Engineer: The target is a DUF5919 domain-containing protein from Actinomycetes.

Target sequence: MLWPRIVRNSVRTGSDREIVRSYPYRSACPSSVWGELTQGATEDITLAGFTNYFLWLDQPAYVDTLRRKAEAGCRVRFLLGDPEGEVTRQREAVEDVALTVSTRIRITLEHLARLGDVPGVEARFSAASDATNHVSLSVFRFDRDALVTPHLARVVGHDSPMLHLRRQEERGLFDRFADHVEELWERGREV

Starting minibinder: MKSRSERREELREQAEKIVEAMINSLRSALEDDEEDEEELEEYREVFREVFEEWLEYQERREQ

The two are predicted to dock like this:
Amino acid sequence: MLWPRIVRNSVRTGSDREIVRSYPYRSACPSSVWGELTQGATEDITLAGFTNYFLWLDQPAYVDTLRRKAEAGCRVRFLLGDPEGEVTRQREAVEDVALTVSTRIRITLEHLARLGDVPGVEARFSAASDATNHVSLSVFRFDRDALVTPHLARVVGHDSPMLHLRRQEERGLFDRFADHVEELWERGREV
Amino acid sequence: MKSRSERREELREQAEKIVEAMINSLRSALEDDEEDEEELEEYREVFREVFEEWLEYQERREQ
Repeated sequence: MLWPRIVRNSVRTGSDREIVRSYPYRSACPSSVWGELTQGATEDITLAGFTNYFLWLDQPAYVDTLRRKAEAGCRVRFLLGDPEGEVTRQREAVEDVALTVSTRIRITLEHLARLGDVPGVEARFSAASDATNHVSLSVFRFDRDALVTPHLARVVGHDSPMLHLRRQEERGLFDRFADHVEELWERGREV
Repeated sequence: MKSRSERREELREQAEKIVEAMINSLRSALEDDEEDEEELEEYREVFREVFEEWLEYQERREQ
């Protein structure tokens, strides 16, 4: 037996084992799941929603929670859409609602300002070249767990599903979404 | 007025577009080799299974 790890057609990716749960729409994922994942994280919280607006509605005292995580040494990163970007304006035209996409991003920025200058908290806007991918796919990482939501409003006129992933193996489904976010982060620019 | 059968087919087309958008987002982060394309095909099938539950939810919501 020479190369057990190189026999790829006999090795499952494990991607279905990394799906802890699927939710038919975002608010079907209980706020307690968001709270538990946030409280349990010790190394990395990355919130890569285009607006991240719902976090401030659904999670009690979330600014204080994130501040405490960062003070305890957890990296806390926000990857946001550019409120003045072209993709933001295009999405606003499609949604056509009073609480516009750019306004939702600015509300998030106000909450981030309340965090203050805490070491370990960073925020970036995704690059213009990535904005279509970013607005289409939100990823929220909590160490080895992730919540993932596709957002194709032009294609889907209904609430988008959400996947809860947990890392089980190298190069599995979790790692693919985590790598996607890291690519967007590296090309992003400071808020 | 669309029949329930026509509406169901429209929802399936929308789900397929969601699946392809997710795959395209993941592809942009990969190095684009042959092993990656086979892996993406496995993910496509997994996403299709996940979105069957989404389709059932959407159909109930429209009743």

Analyst: All structures and binding effects here come from computational prediction, not laboratory measurement.

Engineer: The first variant is M22F/R61A. Binder Met22 packs against target Pro150 and Phe177, and binder Arg61 forms a salt bridge with target Asp159. What is the expected effect on binding?

Analyst: It is expected to diminish binding, and no reliable complex emerges. A rigid ring may not fit where methionine does, and alanine cannot form the salt bridge. Either could be responsible.

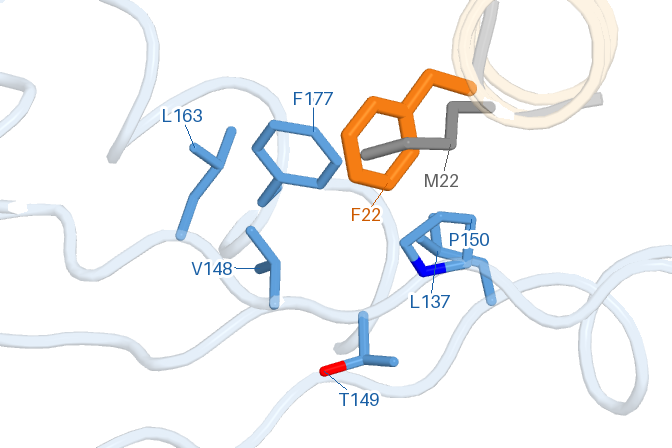
M22F near target Pro150 and Phe177, with the old side chain gray, the new one orange and target residues blue. In every panel, a dashed line is a polar contact in that particular model; some don't hold up in repeat predictions, and the text doesn't count them.

Engineer: Is A29Q/Y43N predicted to bind more strongly? Ala29 grazes target Asp179, His180 and Glu183. Tyr43 packs on target Ser15 and Leu173 and hydrogen-bonds to the latter's backbone.

Analyst: No, it appears to bind more weakly, with no dependable placement. Asparagine is probably too short to replace tyrosine, though glutamine may also contribute.

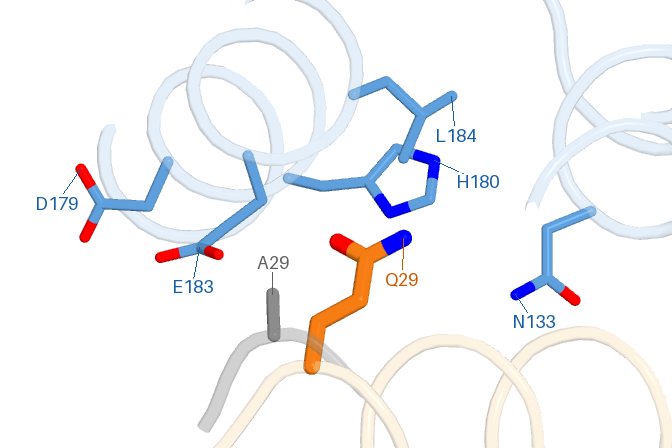
A29Q near target Asp179, His180 and Glu183, with the variant overlaid on the earlier pose.

Engineer: Does A29V alone, at that same lightly touching alanine, compromise binding relative to the running best?

Analyst: No, it is a predicted improvement and becomes the running best. Valine packs against target Arg176, Asp179, His180 and Glu183. It likely fills a small gap, since even charged side chains offer carbon surfaces to pack on.

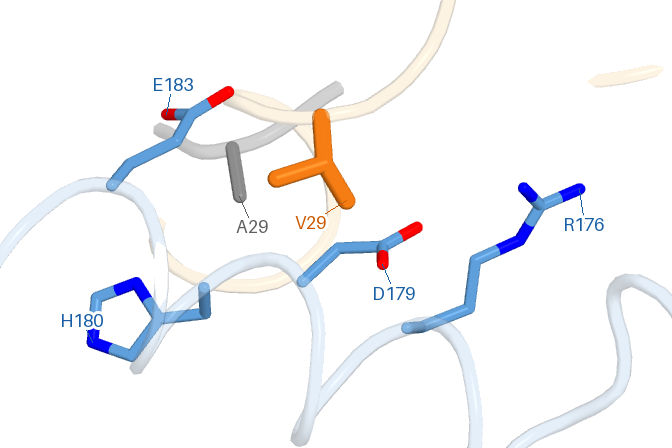
A29V with target Arg176, Asp179, His180 and Glu183.

Engineer: Tyr57 rests on target Pro24 and Tyr25. Does Y57E impair binding?

Analyst: Yes, predicted binding is severely impaired, and the pose becomes uncertain. Glutamate probably suits those rings poorly and may repel nearby target Asp159.

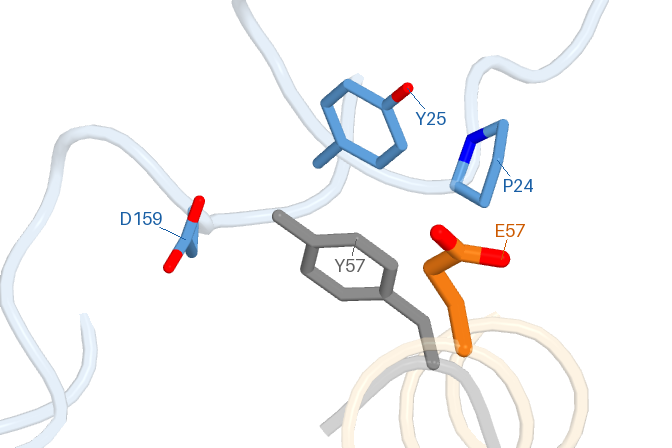
Y57E near target Pro24, Tyr25 and Asp159.

Engineer: Is K17E/S25A expected to increase affinity? Lys17 has no stable contact, and binder Ser25 lies against target His180.

Analyst: Yes, an increase is expected, and both mutations carry forward. Glu17 only brushes target Leu152, while Ala25 packs on target Phe177 and His180. Binder Met22 and Leu26 gain contacts with target Val148 and Leu173, respectively, and binder Ser28 hydrogen-bonds to target His180. Alanine may seat the helix more snugly, but its effect isn't isolated.

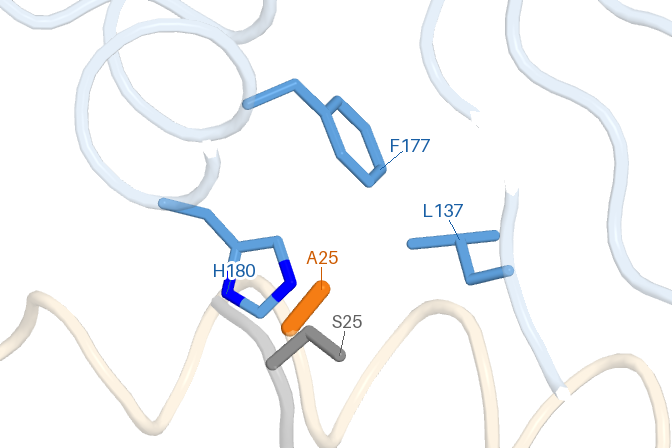
S25A with target Leu137, Phe177 and His180.

Engineer: Tell me whether E53Q/Y57V gains or loses affinity. Glu53 skims target Ser22 and Pro24, and Tyr57 packs on target Pro24 and Tyr25.

Analyst: Neither; predicted affinity is about unchanged, so the running best stays. Gln53 makes only glancing contacts, and Val57 keeps both of tyrosine's partners. A nonpolar side chain may suffice there without a ring.

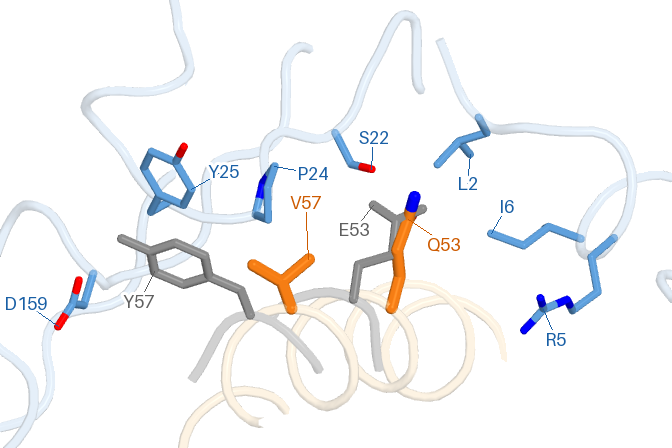
E53Q/Y57V near target Ser22, Pro24 and Tyr25.

Engineer: F51Y/E53N/Y57H changes those two positions plus Phe51, which packs on target Pro161. What effect is expected?

Analyst: Weaker binding is expected. His57 keeps both partners and Asn53 stays marginal, but Tyr51 has no lasting contact, and binder Met22 loses target Val148. The added hydroxyl may be unwelcome in a nonpolar patch, although three mutations blur the cause.

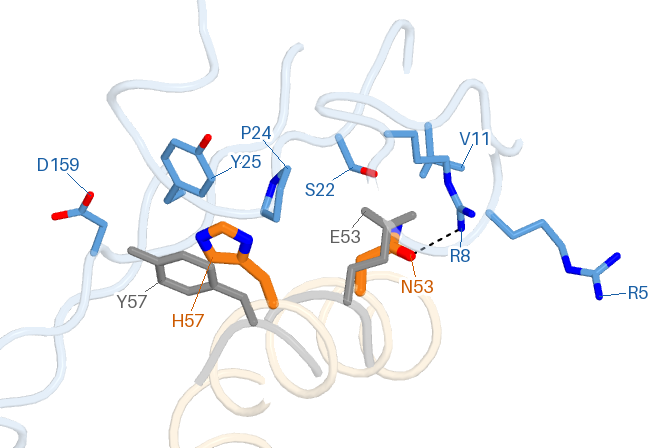
E53N/Y57H near target Ser22, Pro24 and Tyr25.

Engineer: Is Q14M/N24A/E53A predicted to bind more strongly? Gln14 packs on target Leu152, Asn24 has no regular partner, and Glu53 is at the fringe.

Analyst: Yes, it appears stronger and becomes the running best. Met14 packs on target Leu152 and Arg154, Ala24 stays clear, and Ala53 just grazes target Pro24. Methionine may suit the leucine better, and alanines favor helices, but the credit can't be divided.

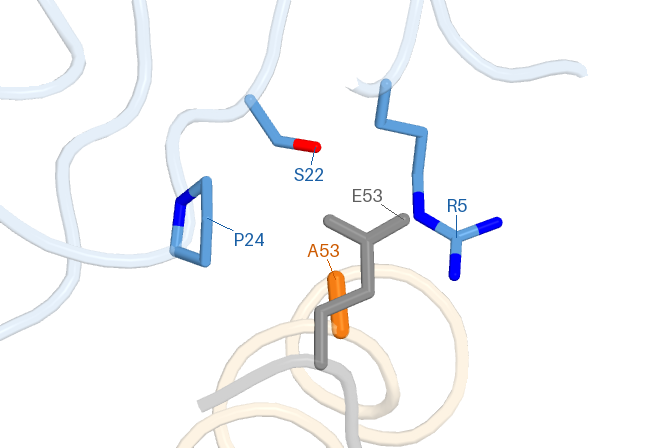
E53A near target Arg5, Ser22 and Pro24.

Engineer: Glu39 forms a salt bridge with target Arg176, and Gln58 lightly touches target Asp159. Does E39D/Q58F compromise binding?

Analyst: Yes, the predicted loss is large, with no trustworthy pose. Aspartate keeps the charge but may fall short of the arginine, while phenylalanine puts a bulky nonpolar ring near an acid. Either might explain it.

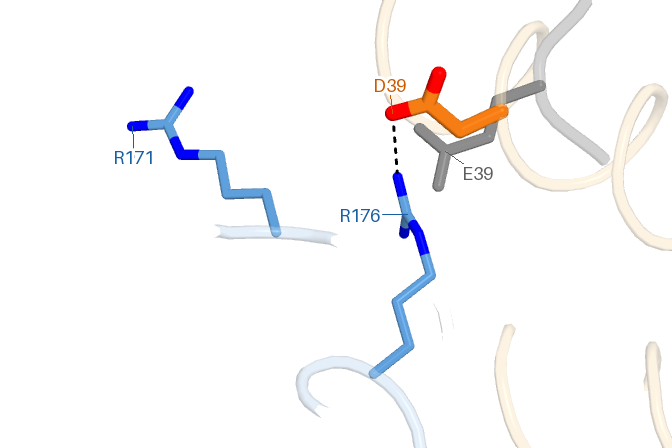
E39D near target Arg171 and Arg176.

Engineer: Does A21I/F51L impair binding? Ala21 scarcely reaches target Ser136, Leu137 and Pro150, and Phe51 sits on target Pro161.

Analyst: No, it improves predicted binding, and both mutations are kept. Ile21 packs against all three residues that alanine only approached. Leu51 retains target Pro161, though binder Met22 loses target Val148. Filling the space at position 21 is a plausible cause, but isoleucine isn't tried alone.

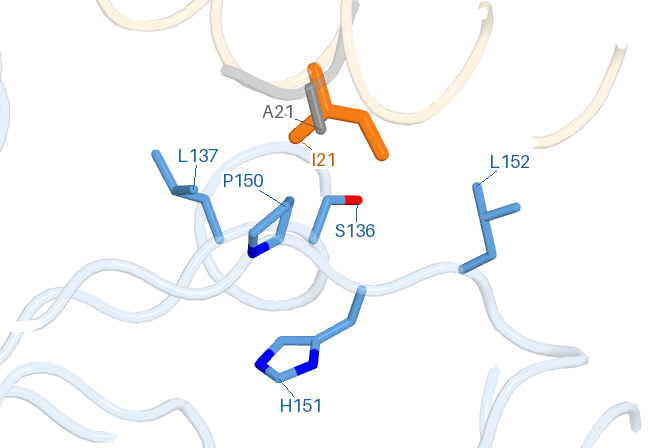
A21I with target Ser136, Leu137 and Pro150.

Engineer: Is I18A/R61E expected to increase affinity? Ile18 packs on target Pro150, Leu152 and Pro161, and Arg61 pairs with target Asp159.

Analyst: No, a decrease is expected. Ala18 keeps only target Pro150, and Glu61 has no steady partner. Binder Tyr57 gains target Pro24 but loses the packing and hydrogen bond it now has with target Asp159. Lost nonpolar contact and the reversed charge probably both cost something.

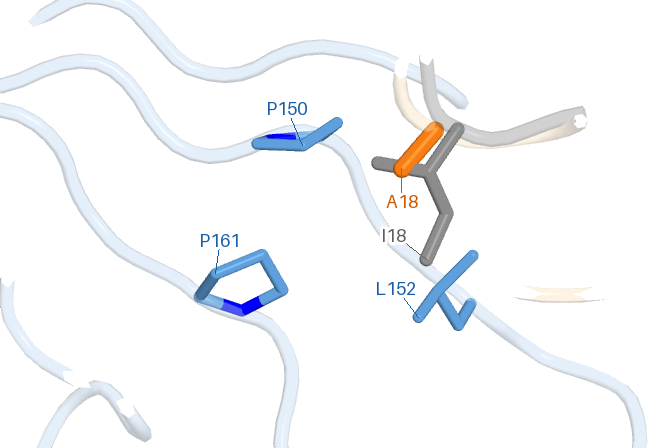
I18A with target Pro150, Leu152 and Pro161.

Engineer: In the binder's loop, Leu30 leans on target Arg176, and Asp32 has no consistent contact. Does L30M/D32S gain or lose affinity?

Analyst: Neither, by prediction, so it isn't adopted. Met30 makes the same contact as leucine, and Ser32 remains away from the target.

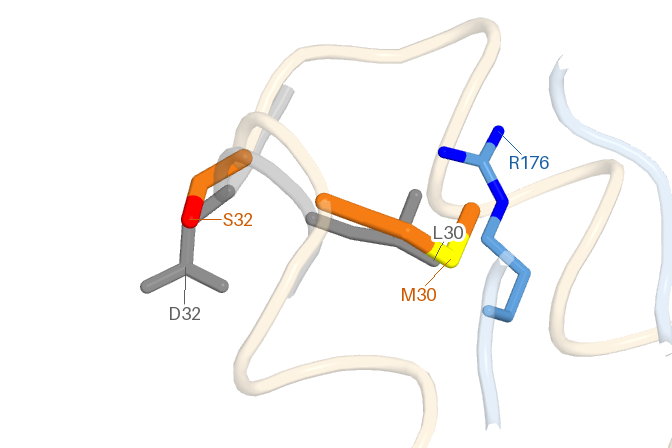
L30M/D32S with target Arg176.

Engineer: Trp54 packs on target Val155 and Pro161 and hydrogen-bonds to the backbone of target Asp159. What is the expected effect of W54M?

Analyst: It is expected to diminish binding. Met54 keeps target Pro161 but shifts toward target Ser22, Tyr23 and Pro24, without the hydrogen bond. Binder Val50 loses target Leu163, and binder Tyr57 trades target Tyr25 and its Asp159 hydrogen bond for Pro24. Tryptophan's broad ring and NH donor likely hold this end of the helix in place.

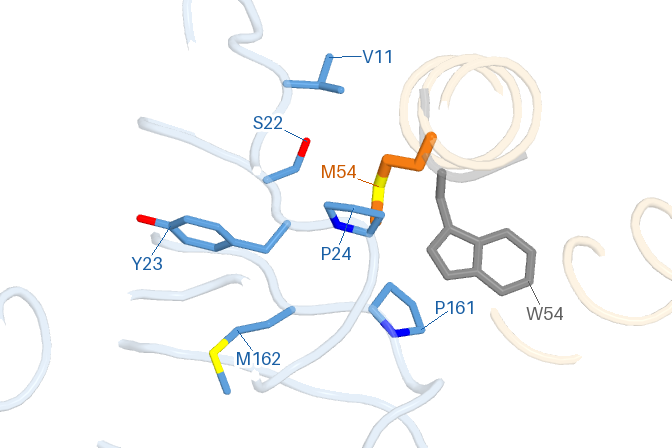
W54M near target Ser22, Pro24 and Pro161, with the old binder overlaid on the new pose.

Engineer: Is L30M/V46I predicted to bind more strongly? Leu30 contacts target Arg176, and Val46 brushes target Ile19.

Analyst: No, it appears comparable and isn't kept. Met30 holds the existing contact, and Ile46 packs on target Arg17, evidently to little benefit.

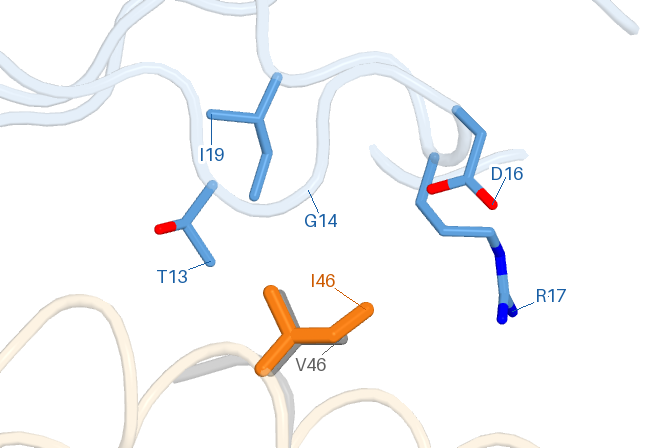
V46I near target Arg17 and Ile19.

Engineer: Does L30M by itself, still beside target Arg176, compromise binding?

Analyst: No, it roughly matches the running best in prediction, and leucine stays. Either side chain can lie along the arginine. This also suggests that D32S and V46I do little.

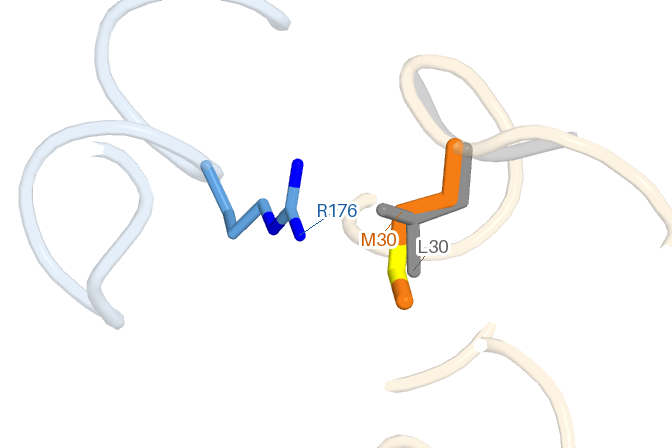
L30M with target Arg176.

Engineer: Binder Ala25 packs on target Phe177 and His180, and Leu26 on target Leu173, Arg176 and Phe177. Does A25L/L26Y impair binding?

Analyst: Yes, predicted binding falls sharply, and the binder has no convincing placement. Enlarging two closely packed neighbors probably pushes the helix away, though their separate effects are unknown.

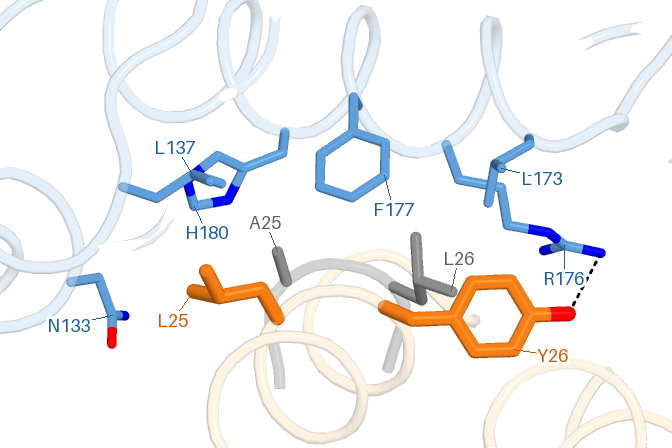
A25L/L26Y near target Leu173, Arg176, Phe177 and His180.

Engineer: Is E39R/Y57M expected to increase affinity? Glu39 pairs with target Arg176. Tyr57 packs on target Tyr25 and Asp159, hydrogen-bonding to the latter.

Analyst: No, a decrease is expected. Arg39 puts a positive charge beside target Arg176, and binder Tyr43 loses its bond to the backbone of target Leu173. Met57 packs on target Pro24 and Tyr25 without a hydrogen bond. Since valine was tolerated there in an earlier variant, repulsion at position 39 seems the likelier cause.

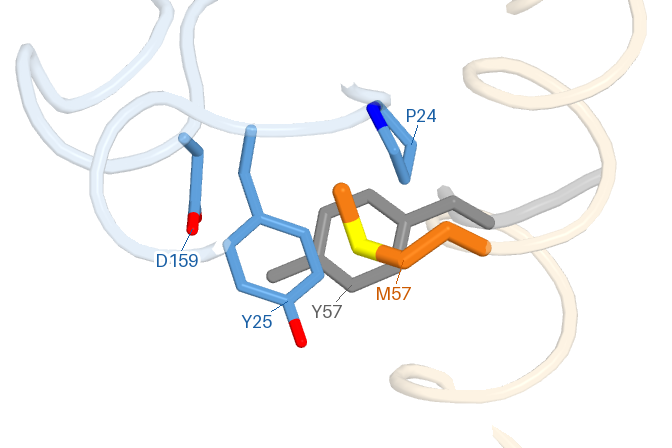
Y57M near target Pro24, Tyr25 and Asp159.

Engineer: Which design is best overall?

Analyst: The one carrying Q14M/K17E/A21I/N24A/S25A/A29V/F51L/E53A. It has a confidently modelled interface and is predicted to bind far better than the start.

Final sequence: MKSRSERREELREMAEEIVEIMIAALRSVLEDDEEDEEELEEYREVFREVLEAWLEYQERREQ

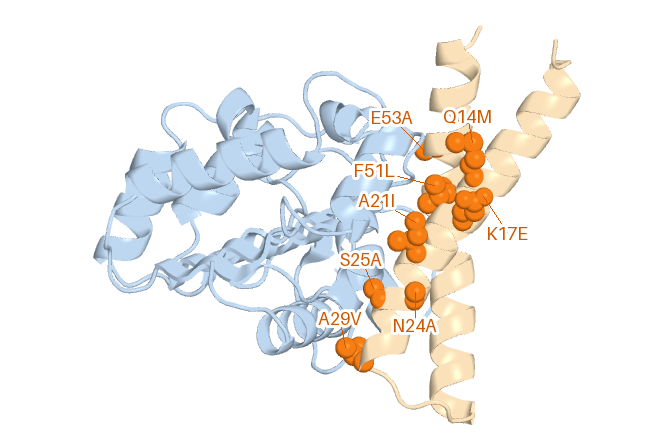
The final complex, with the target pale blue, the binder pale orange and changed side chains as orange spheres.

Engineer: What does this target want from a binder?

Analyst: The predictions favor nonpolar side chains sized to their spaces. On the binder's first helix, Met14, Ile18, Ile21 and Met22 cover the target patch around Leu137, Pro150 and Leu152. A small Ala25, then Leu26 and Val29, fit against the target helix bearing Arg176, Phe177 and His180. On the second binder helix, Phe47, Val50 and Leu51 cover the surface around target Pro161 and Leu163.

They also favor keeping the polar anchors. Binder Glu39 and Arg61 pair with target Arg176 and Asp159, respectively. Binder Tyr43 and Trp54 combine packing with hydrogen bonds to the target backbone, and binder Ser28 bonds to target His180. Binder positions 30, 32 and 46 tolerate the conservative changes tried.

They argue most clearly against glutamate at binder position 57 and methionine in place of Trp54. From combined mutations, and so less certainly, they argue against extra bulk at 22, 25 and 26, a hydroxyl at 51, shrinking 18 or 43, and shortening or reversing the salt-bridging side chains.